Q: The target is nascent polypeptide-associated complex protein from Archaea, possibly just one domain, and the binder is a nanobody.

Target: MQRRINPREANRMMQRMGMQLKQIDDVTRVVIESATKKIIIDEPEVAIVTVQGQTVYQVGGGRTREEGPASASSDEDAKLVAAQAGVSAEEATNALRQSGGDLAQAIILLKQKKPS

Starting design: QVQLVESGGGMVQPGGSLRLSCAASGFTLSFYIMSWVRRAPGKGPEWVSDIIGLVGMTWYADSVKGRFTISRDNAKNTLYLQMNSLKPEDTALYYCARASLNTDKDLEHWGQGTQVTVSS

Here is the predicted structure of the unmutated complex.
């Protein structure tokens, strides 16, 4: 197949315009962590874009999930609490919300409600 | 999973116009060089046009310059080919294809194609 532009020539032309895009292969995860939540992107596409010395990271694709503040705890915390207290994941999530994300307190709360 | 799905083909008379679309999923179109390639009956693949997704720089085969326009909408993750002043020699199965900016490798992925037929 005869193309007019190949990747090396395309990159040279972009560089002459003060631009560069570098794809990062094999990224397994990107985590964006703020004071109130964590955004987790599994198997994303990631590129570094340089425009006149400014660097921008672009993230696309992948599978996205959010973990909220302690009152809306992670799926993993809910699974741990559910397993330890012998309750459903929904019940564990609610207990974690009531306990401000404290696993030990959520387990104590659930065990006080559940006869053994 | 990377997918490219072409649409917009059909039958037109000489001098007519068609707009092809290529819906991309499983990857971010602005990260790549995107191409239109065509295959006429009984012939090998022929390169038509390239675009750098991020910046929109474009290139065309001499046979289509001035008649075809490649474009993209990065927000819709979609590639387009506007074909004007169509000729019988433009009759072909049209594919969109992807190439990485990081590698010397040729086209990595392409779609199933959409048929364009130009006849009286």

How does this design sit on the target?

A: Every structure and outcome here is a computational prediction, with no assay behind it. Numbering runs sequentially along each chain, not by an antibody scheme.

In the binder's CDR1, T28 and Y32 hydrogen-bond to target E45, while F31 lies across the target's strands. CDR2 residues I52, L54, V55 and M57, with L101 of CDR3, cover a hydrophobic patch that includes target M13, M14, M19 and L21. Binder W47, D50 and W59 meet the target's N-terminal loop.

Q: What comes of changing the binder's T to D at position 103 and L to E at position 107?

A: Computed binding goes up, and this candidate becomes the incumbent, the design that further changes build on. T103 only grazes target P7, whereas D103 rests against target R8, whose positive charge plausibly suits it. Position 107 has no stable contact either way. Binder D104 loses its salt bridge to target R8, while binder K105 gains one to target D25. Neither change can be credited alone.

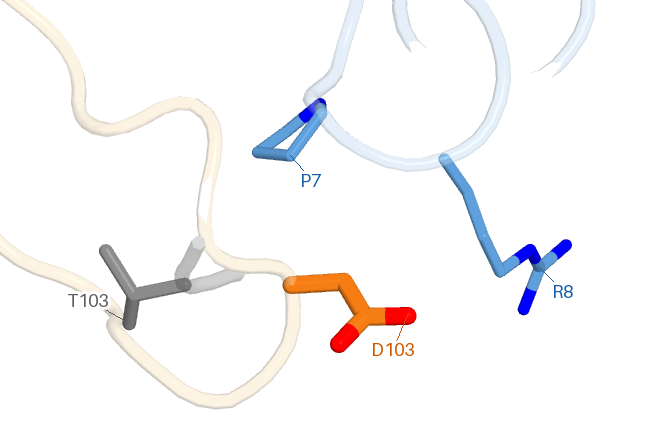
T to D at position 103 beside target P7 and R8, with the old side chain gray, the new one orange and target residues blue. Here and below, any dashes link polar atoms that lie close in one sampled model; the description keeps to bonds found in a majority of the models.

Q: What about R to Y at position 98 with S to T at position 100?

A: Predicted affinity is lower, so the incumbent stays. R98 brushes target R4, but Y98 finds no lasting partner. T100, like the serine, skims target P7, and adds a faint contact with Q23. The binder shifts, with its W47 and W59 losing target M1 and its M57 losing target M14, which may explain the decline.

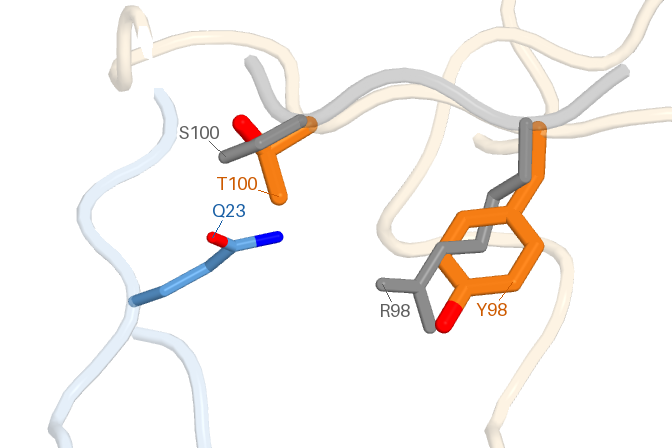
S to T at position 100 and R to Y at position 98, with target Q23.

Q: And M to L at position 57 with S to I at position 100?

A: This candidate is far less likely to bind, by the model, and cannot be placed reliably. The incumbent's M57 nestles among target M13, M14 and M17, where a shorter, branched leucine may fit poorly. Isoleucine also adds bulk where S100 just reaches target P7. Either could be responsible.

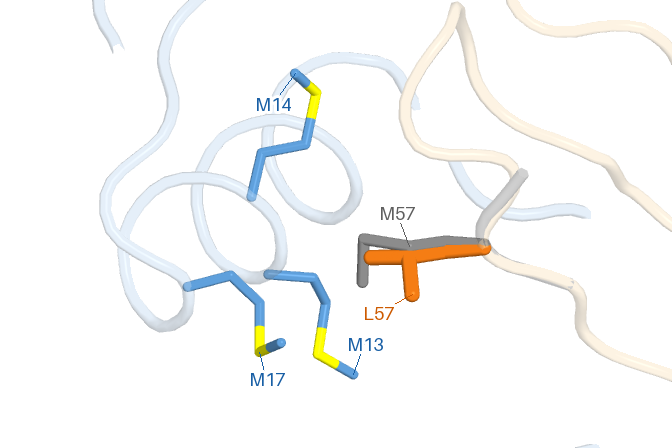
M to L at position 57, overlaid on the earlier design's pose, with target M13, M14 and M17.

Q: How do L to V at position 54 and L to N at position 101 fare?

A: The modelled interface deteriorates sharply, leaving no dependable pose. In the incumbent, L54 contacts target L21 and V49, while L101 lies against target M14 and L21 and hydrogen-bonds through its backbone to target N11. Valine has less reach and asparagine is polar, so both probably cover this hydrophobic patch less well.

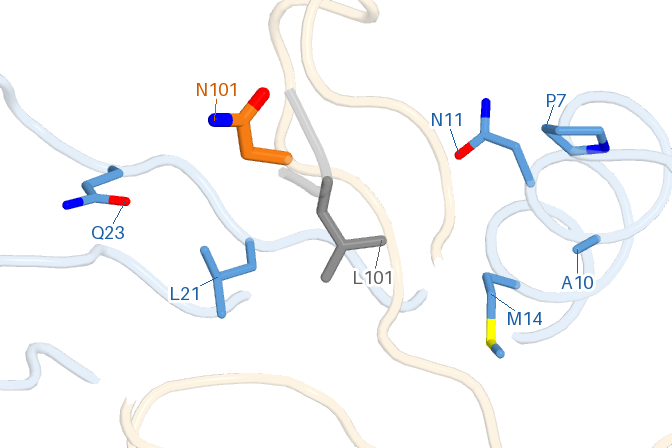
L to N at position 101 among target P7, A10, N11, M14, L21 and Q23.

Q: What happens with L to S at position 54 and S to N at position 100?

A: Computed binding goes down steeply, and the binder's placement is uncertain. A small, polar serine is unlikely to replace leucine against target L21 and V49. Binder S100 has only a glancing contact with target P7 to lose, though the larger asparagine might disturb CDR3.

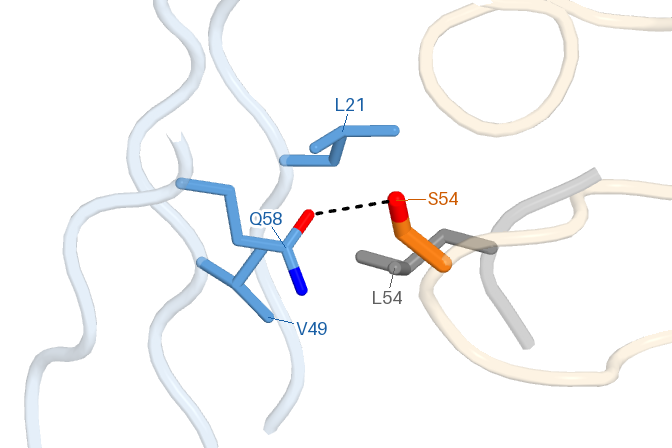
L to S at position 54, with target L21, V49 and Q58.

Q: What about F to S at position 31 and S to R at position 100?

A: Predicted affinity is much lower, with no trustworthy pose. Binder F31 spreads over target Q23, E45, V46, A47 and Q58, a surface serine is too small to span. Arginine also puts a long, positive side chain near target P7, in an arginine-rich stretch that may repel it.

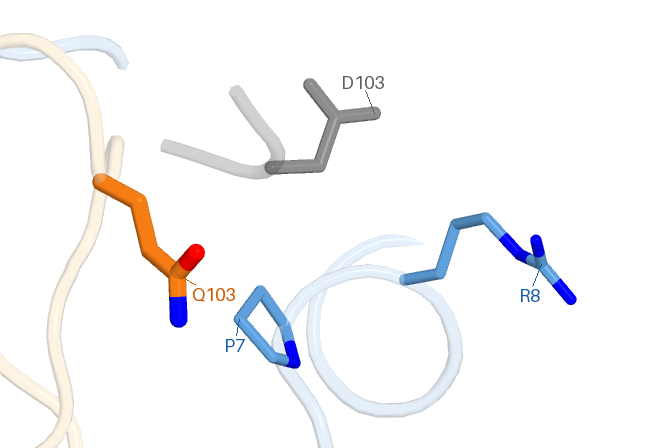
F to S at position 31, with target residues including Q23, E45, A47 and Q58.

Q: And A to Y at position 97 with D to Q at position 103?

A: By the model, this candidate is much less likely to bind, and its position is unresolved. A97 lightly touches target R4 and may leave too little room for a tyrosine ring. Glutamine removes the binder's negative charge beside target R8, which could also matter.

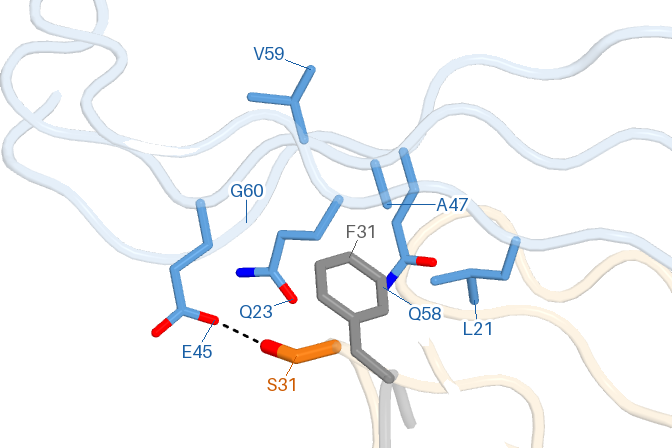
D to Q at position 103, overlaid on the earlier design's pose, with target P7 and R8.

Q: What follows from S to G at position 30 and N to Q at position 102?

A: The modelled interface improves, and both changes enter the incumbent. The local contacts do not explain why. Position 30 grazes target L21 before and after, and N102's hydrogen bond to the backbone of target Q23 gives way to Q102's faint contacts with target P7, L21, K22 and Q23. Small adjustments elsewhere may help: binder T28, I33 and M57 gain target G60, I5 and M19 respectively, although binder L54 loses target V49.

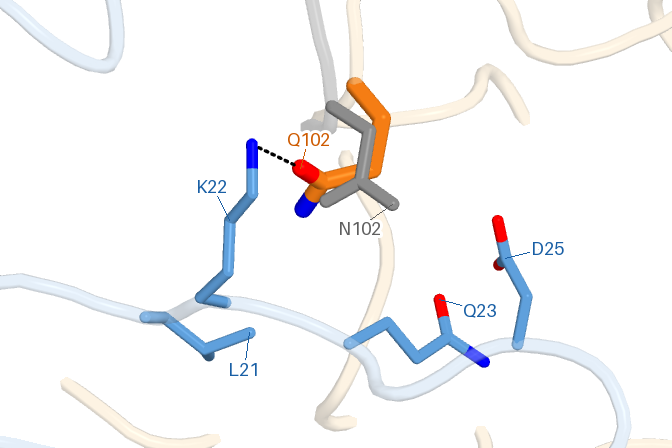
N to Q at position 102, with target L21, K22, Q23 and D25.

Q: How about I to E at position 52 and L to Y at position 54?

A: Computed binding drops a long way, and no convincing pose emerges. The incumbent's I52 leans on target M14, and its L54 on target L21 and Q58. Glutamate would bring a charge against a nonpolar methionine, while tyrosine may be too large for the leucine's space.

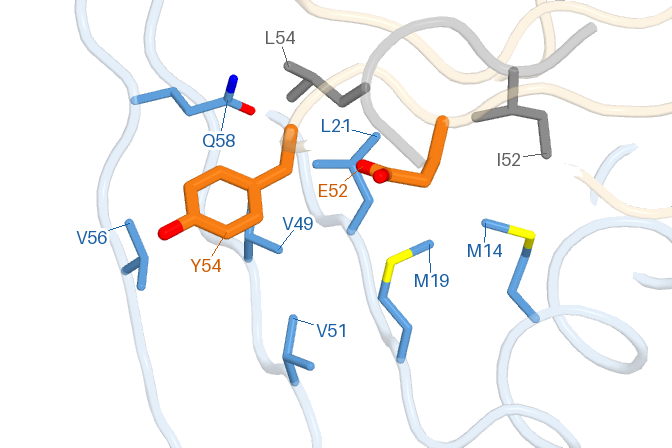
L to Y at position 54 and I to E at position 52, with target residues including M14, L21, V49 and Q58.

Q: What do T to L at position 28 and D to W at position 50 do?

A: They leave predicted affinity far lower and the pose in doubt. Leucine lacks the hydroxyl that T28 offers target E45. Binder D50 fits against target R4 and I5 and hydrogen-bonds to the I5 backbone, so a bulky, uncharged tryptophan would probably break that bond and crowd the loop.

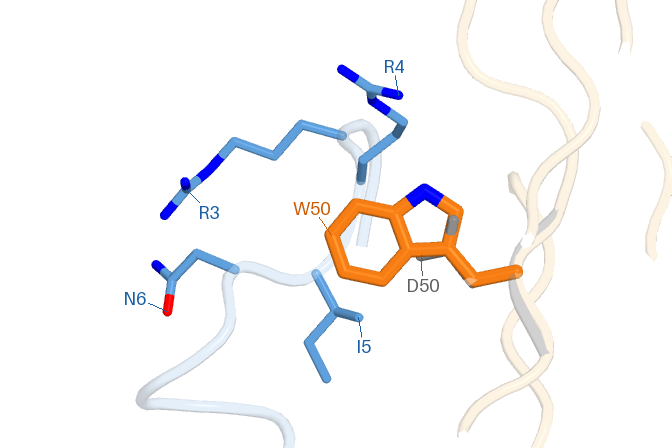
D to W at position 50, overlaid on the earlier design's pose, with target R3, R4, I5 and N6.

Q: And M to L at position 57 with L to T at position 101?

A: The modelled interface deteriorates severely, with no reliable placement. The incumbent's M57 touches target M13, M14 and M19, and its L101 touches target M14 and L21. Both replacements are shorter and threonine is more polar, so together they may uncover the patch around target M14.

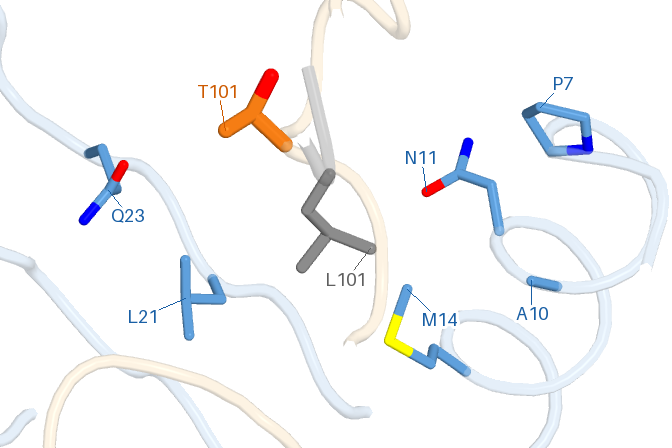
L to T at position 101 among target P7, A10, N11, M14, L21 and Q23.

Q: What about Y to A at position 32 and D to L at position 50?

A: The model rates this candidate far less likely to bind and settles on no clear pose. Alanine cannot reproduce Y32's hydrogen bonds to target Q23 and E45. Leucine is nearer aspartate's size than tryptophan is, but its side chain can neither bond to the backbone of target I5 nor complement the charge of target R4. Lost polar contacts are a plausible cause.

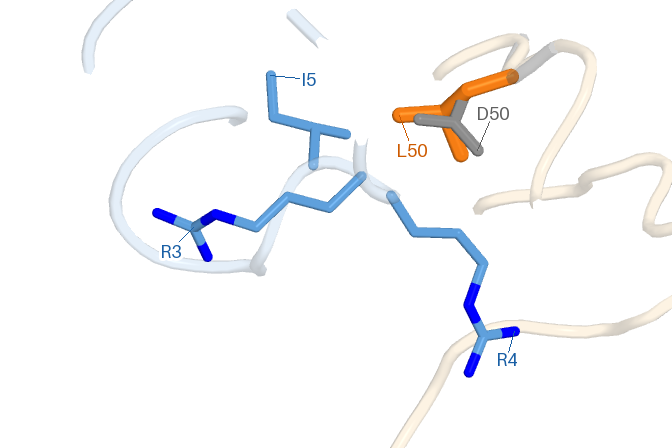
D to L at position 50, overlaid on the earlier design's pose, with target R3, R4 and I5.

Q: How do M to L at position 34 and V to T at position 55 fare?

A: Predicted affinity is higher, making this the new incumbent. V55 contacts target M19, and the similarly shaped T55 reaches both M19 and M14. Position 34 has no persistent target contact before or after, so any effect there is presumably indirect. Binder I33 and I52 gain target A10, while binder L54 takes over target M19 from binder M57 and lets go of target Q58. The fit may be snugger, but the two changes cannot be separated.

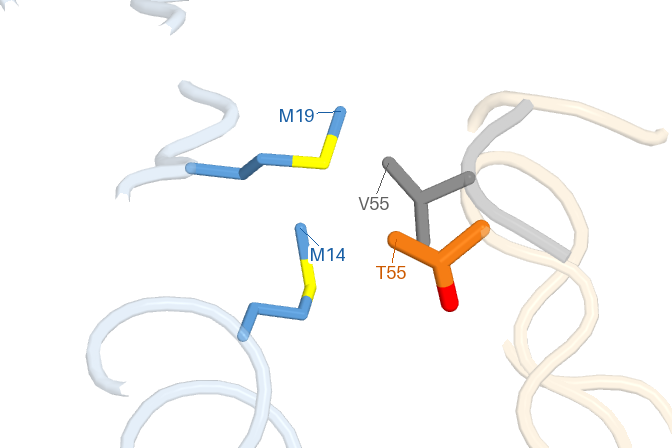
V to T at position 55, with target M14 and M19.

Q: What happens with G to A at position 30 and S to N at position 35?

A: Computed binding goes down sharply. Position 30 trades a faint contact with target L21 for one with Q58, and N35 keeps the serine's hydrogen bond to target R4. The cost may lie nearby: binder T28 loses a hydrogen bond to target E45, binder F31 loses target Q23, and binder I33 exchanges target A10 for P7.

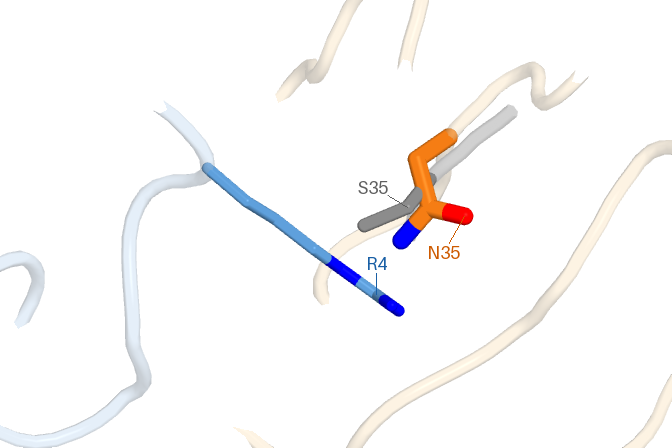
S to N at position 35, with target R4.

Q: And G to I at position 30 with R to Y at position 98?

A: The modelled interface deteriorates greatly. I30 settles against target Q58, where glycine only skims target L21, and position 98 brushes target R4 either way. However, binder F31 loses its packing against target Q23 and V46, as does binder Y32 against target E45. Bulk at position 30 may gain a contact at its aromatic neighbours' expense, though Y98 could contribute too.

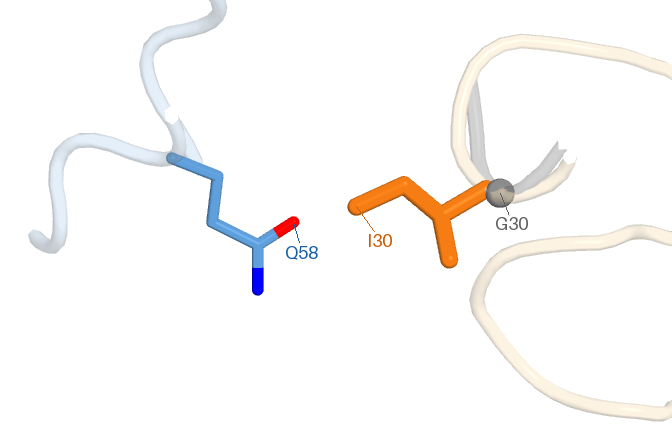
G to I at position 30, with target Q58.

Q: What about Q to N at position 102 and D to T at position 103?

A: Predicted affinity is much lower with these starting residues restored. In the present incumbent, Q102 hydrogen-bonds to the backbone of target L21 and lies against K22, whereas the shorter N102 only grazes target P7, Q23 and D25. T103 keeps target R8 and adds P7, but lacks aspartate's charge. Lost reach and lost charge may both count, and binder T28 and I33 also part from target G60 and I5.

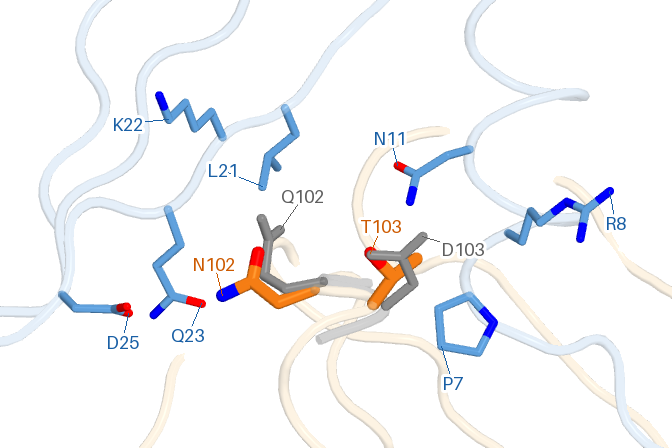
Q to N at position 102 and D to T at position 103, with target residues including P7, R8, L21, K22 and Q23.

Q: What comes of L to S at position 54 and D to S at position 103?

A: This candidate is far less likely to bind, by the model, and has no credible pose. The incumbent's L54 covers target M19, L21 and V49, and its D103 sits against target R8. The serines presumably give up hydrophobic contact at one site and charge attraction at the other.

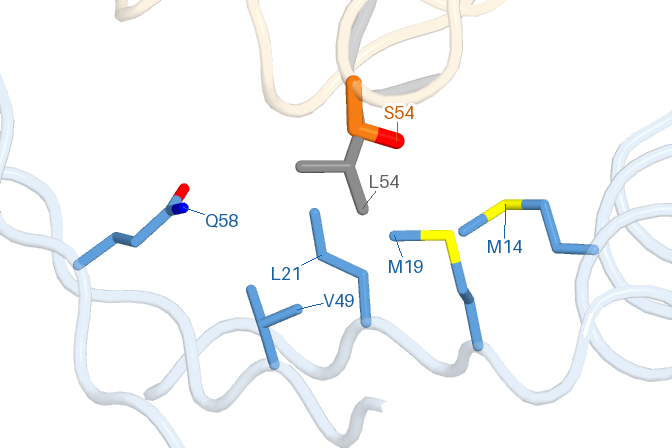
L to S at position 54, overlaid on the earlier design's pose, with target M14, M19, L21, V49 and Q58.

Q: And L to V at position 101 with E to R at position 108?

A: Computed binding goes down heavily, and the binder cannot be positioned with confidence. Valine may fall short of target M14 and L21, which L101 reaches. Binder E108 forms a salt bridge with target R4, so arginine there would likely turn attraction into repulsion.

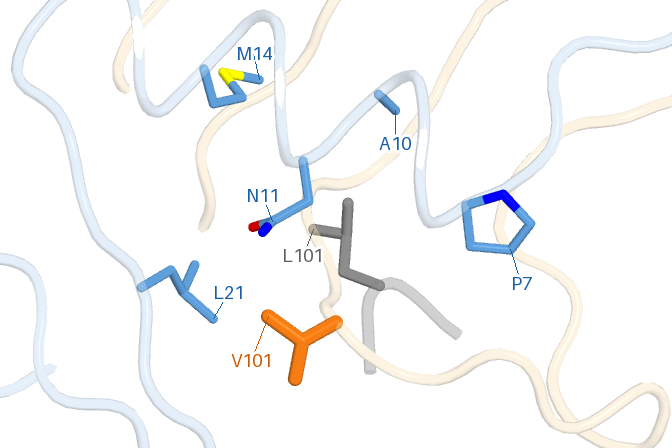
L to V at position 101 among target P7, A10, N11, M14 and L21.

Q: How about T to L at position 28 and Q to N at position 102?

A: Predicted affinity is far lower, and the incumbent stands. L28 keeps the backbone hydrogen bond to target E45 and the contact with G60, but loses threonine's side-chain bond to E45. N102 bonds to the backbone of target Q23 and rests against that residue, giving up Q102's hold on target L21 and K22. Either loss could underlie the drop.

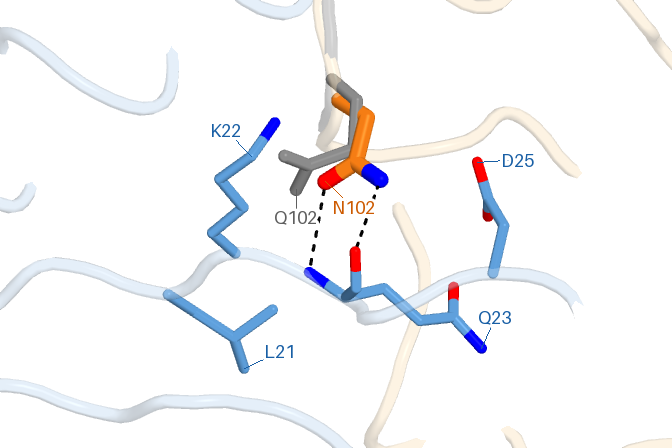
Q to N at position 102, with target L21, K22, Q23 and D25.

Q: Which design comes out best overall?

A: It is the incumbent carrying S to G at position 30, M to L at position 34, V to T at position 55, N to Q at position 102, T to D at position 103 and L to E at position 107. By the model it is far more likely to bind than the starting design, though confidence in its predicted interface is moderate.

Final design: QVQLVESGGGMVQPGGSLRLSCAASGFTLGFYILSWVRRAPGKGPEWVSDIIGLTGMTWYADSVKGRFTISRDNAKNTLYLQMNSLKPEDTALYYCARASLQDDKDEEHWGQGTQVTVSS

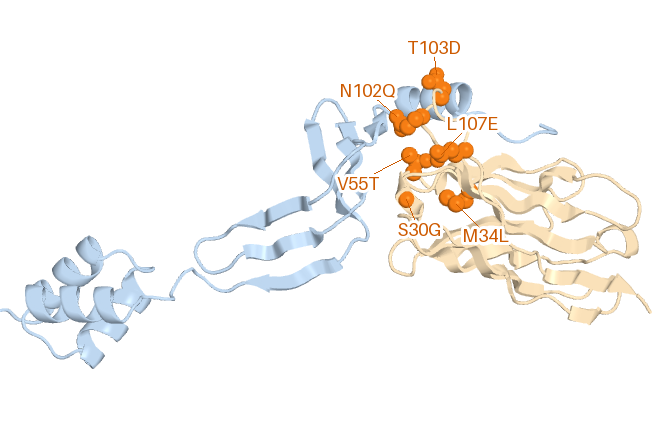
The whole final complex, with the target pale blue, the binder pale orange and side chains that differ from the start as orange spheres.

Q: What does this target want from a binder?

A: Since the changes come in pairs, preferences at single positions are inferences. The predictions favor a hydrophobic centre, with binder I52, L54, M57 and L101 over the target's methionines and L21, and T55 alongside. In CDR1 they favor aromatic F31 on the target's strands, the hydroxyls of T28 and Y32 toward target E45, and glycine at position 30. Binder W47 and W59, never varied, line the target's N-terminal loop.

Around that centre they favor complementary charges: binder D50 and E108 by target R4, binder D103 by target R8, and binder K105 by target D25. Glutamine at position 102 supplies the reach to the backbone of target L21.

They weigh against shortening the leucines at positions 54 and 101 or making them polar, removing CDR1's aromatic rings or the T28 hydroxyl, stripping or reversing the negative charges near the target's arginines, and adding bulk at binder positions 30, 54, 97 or 100.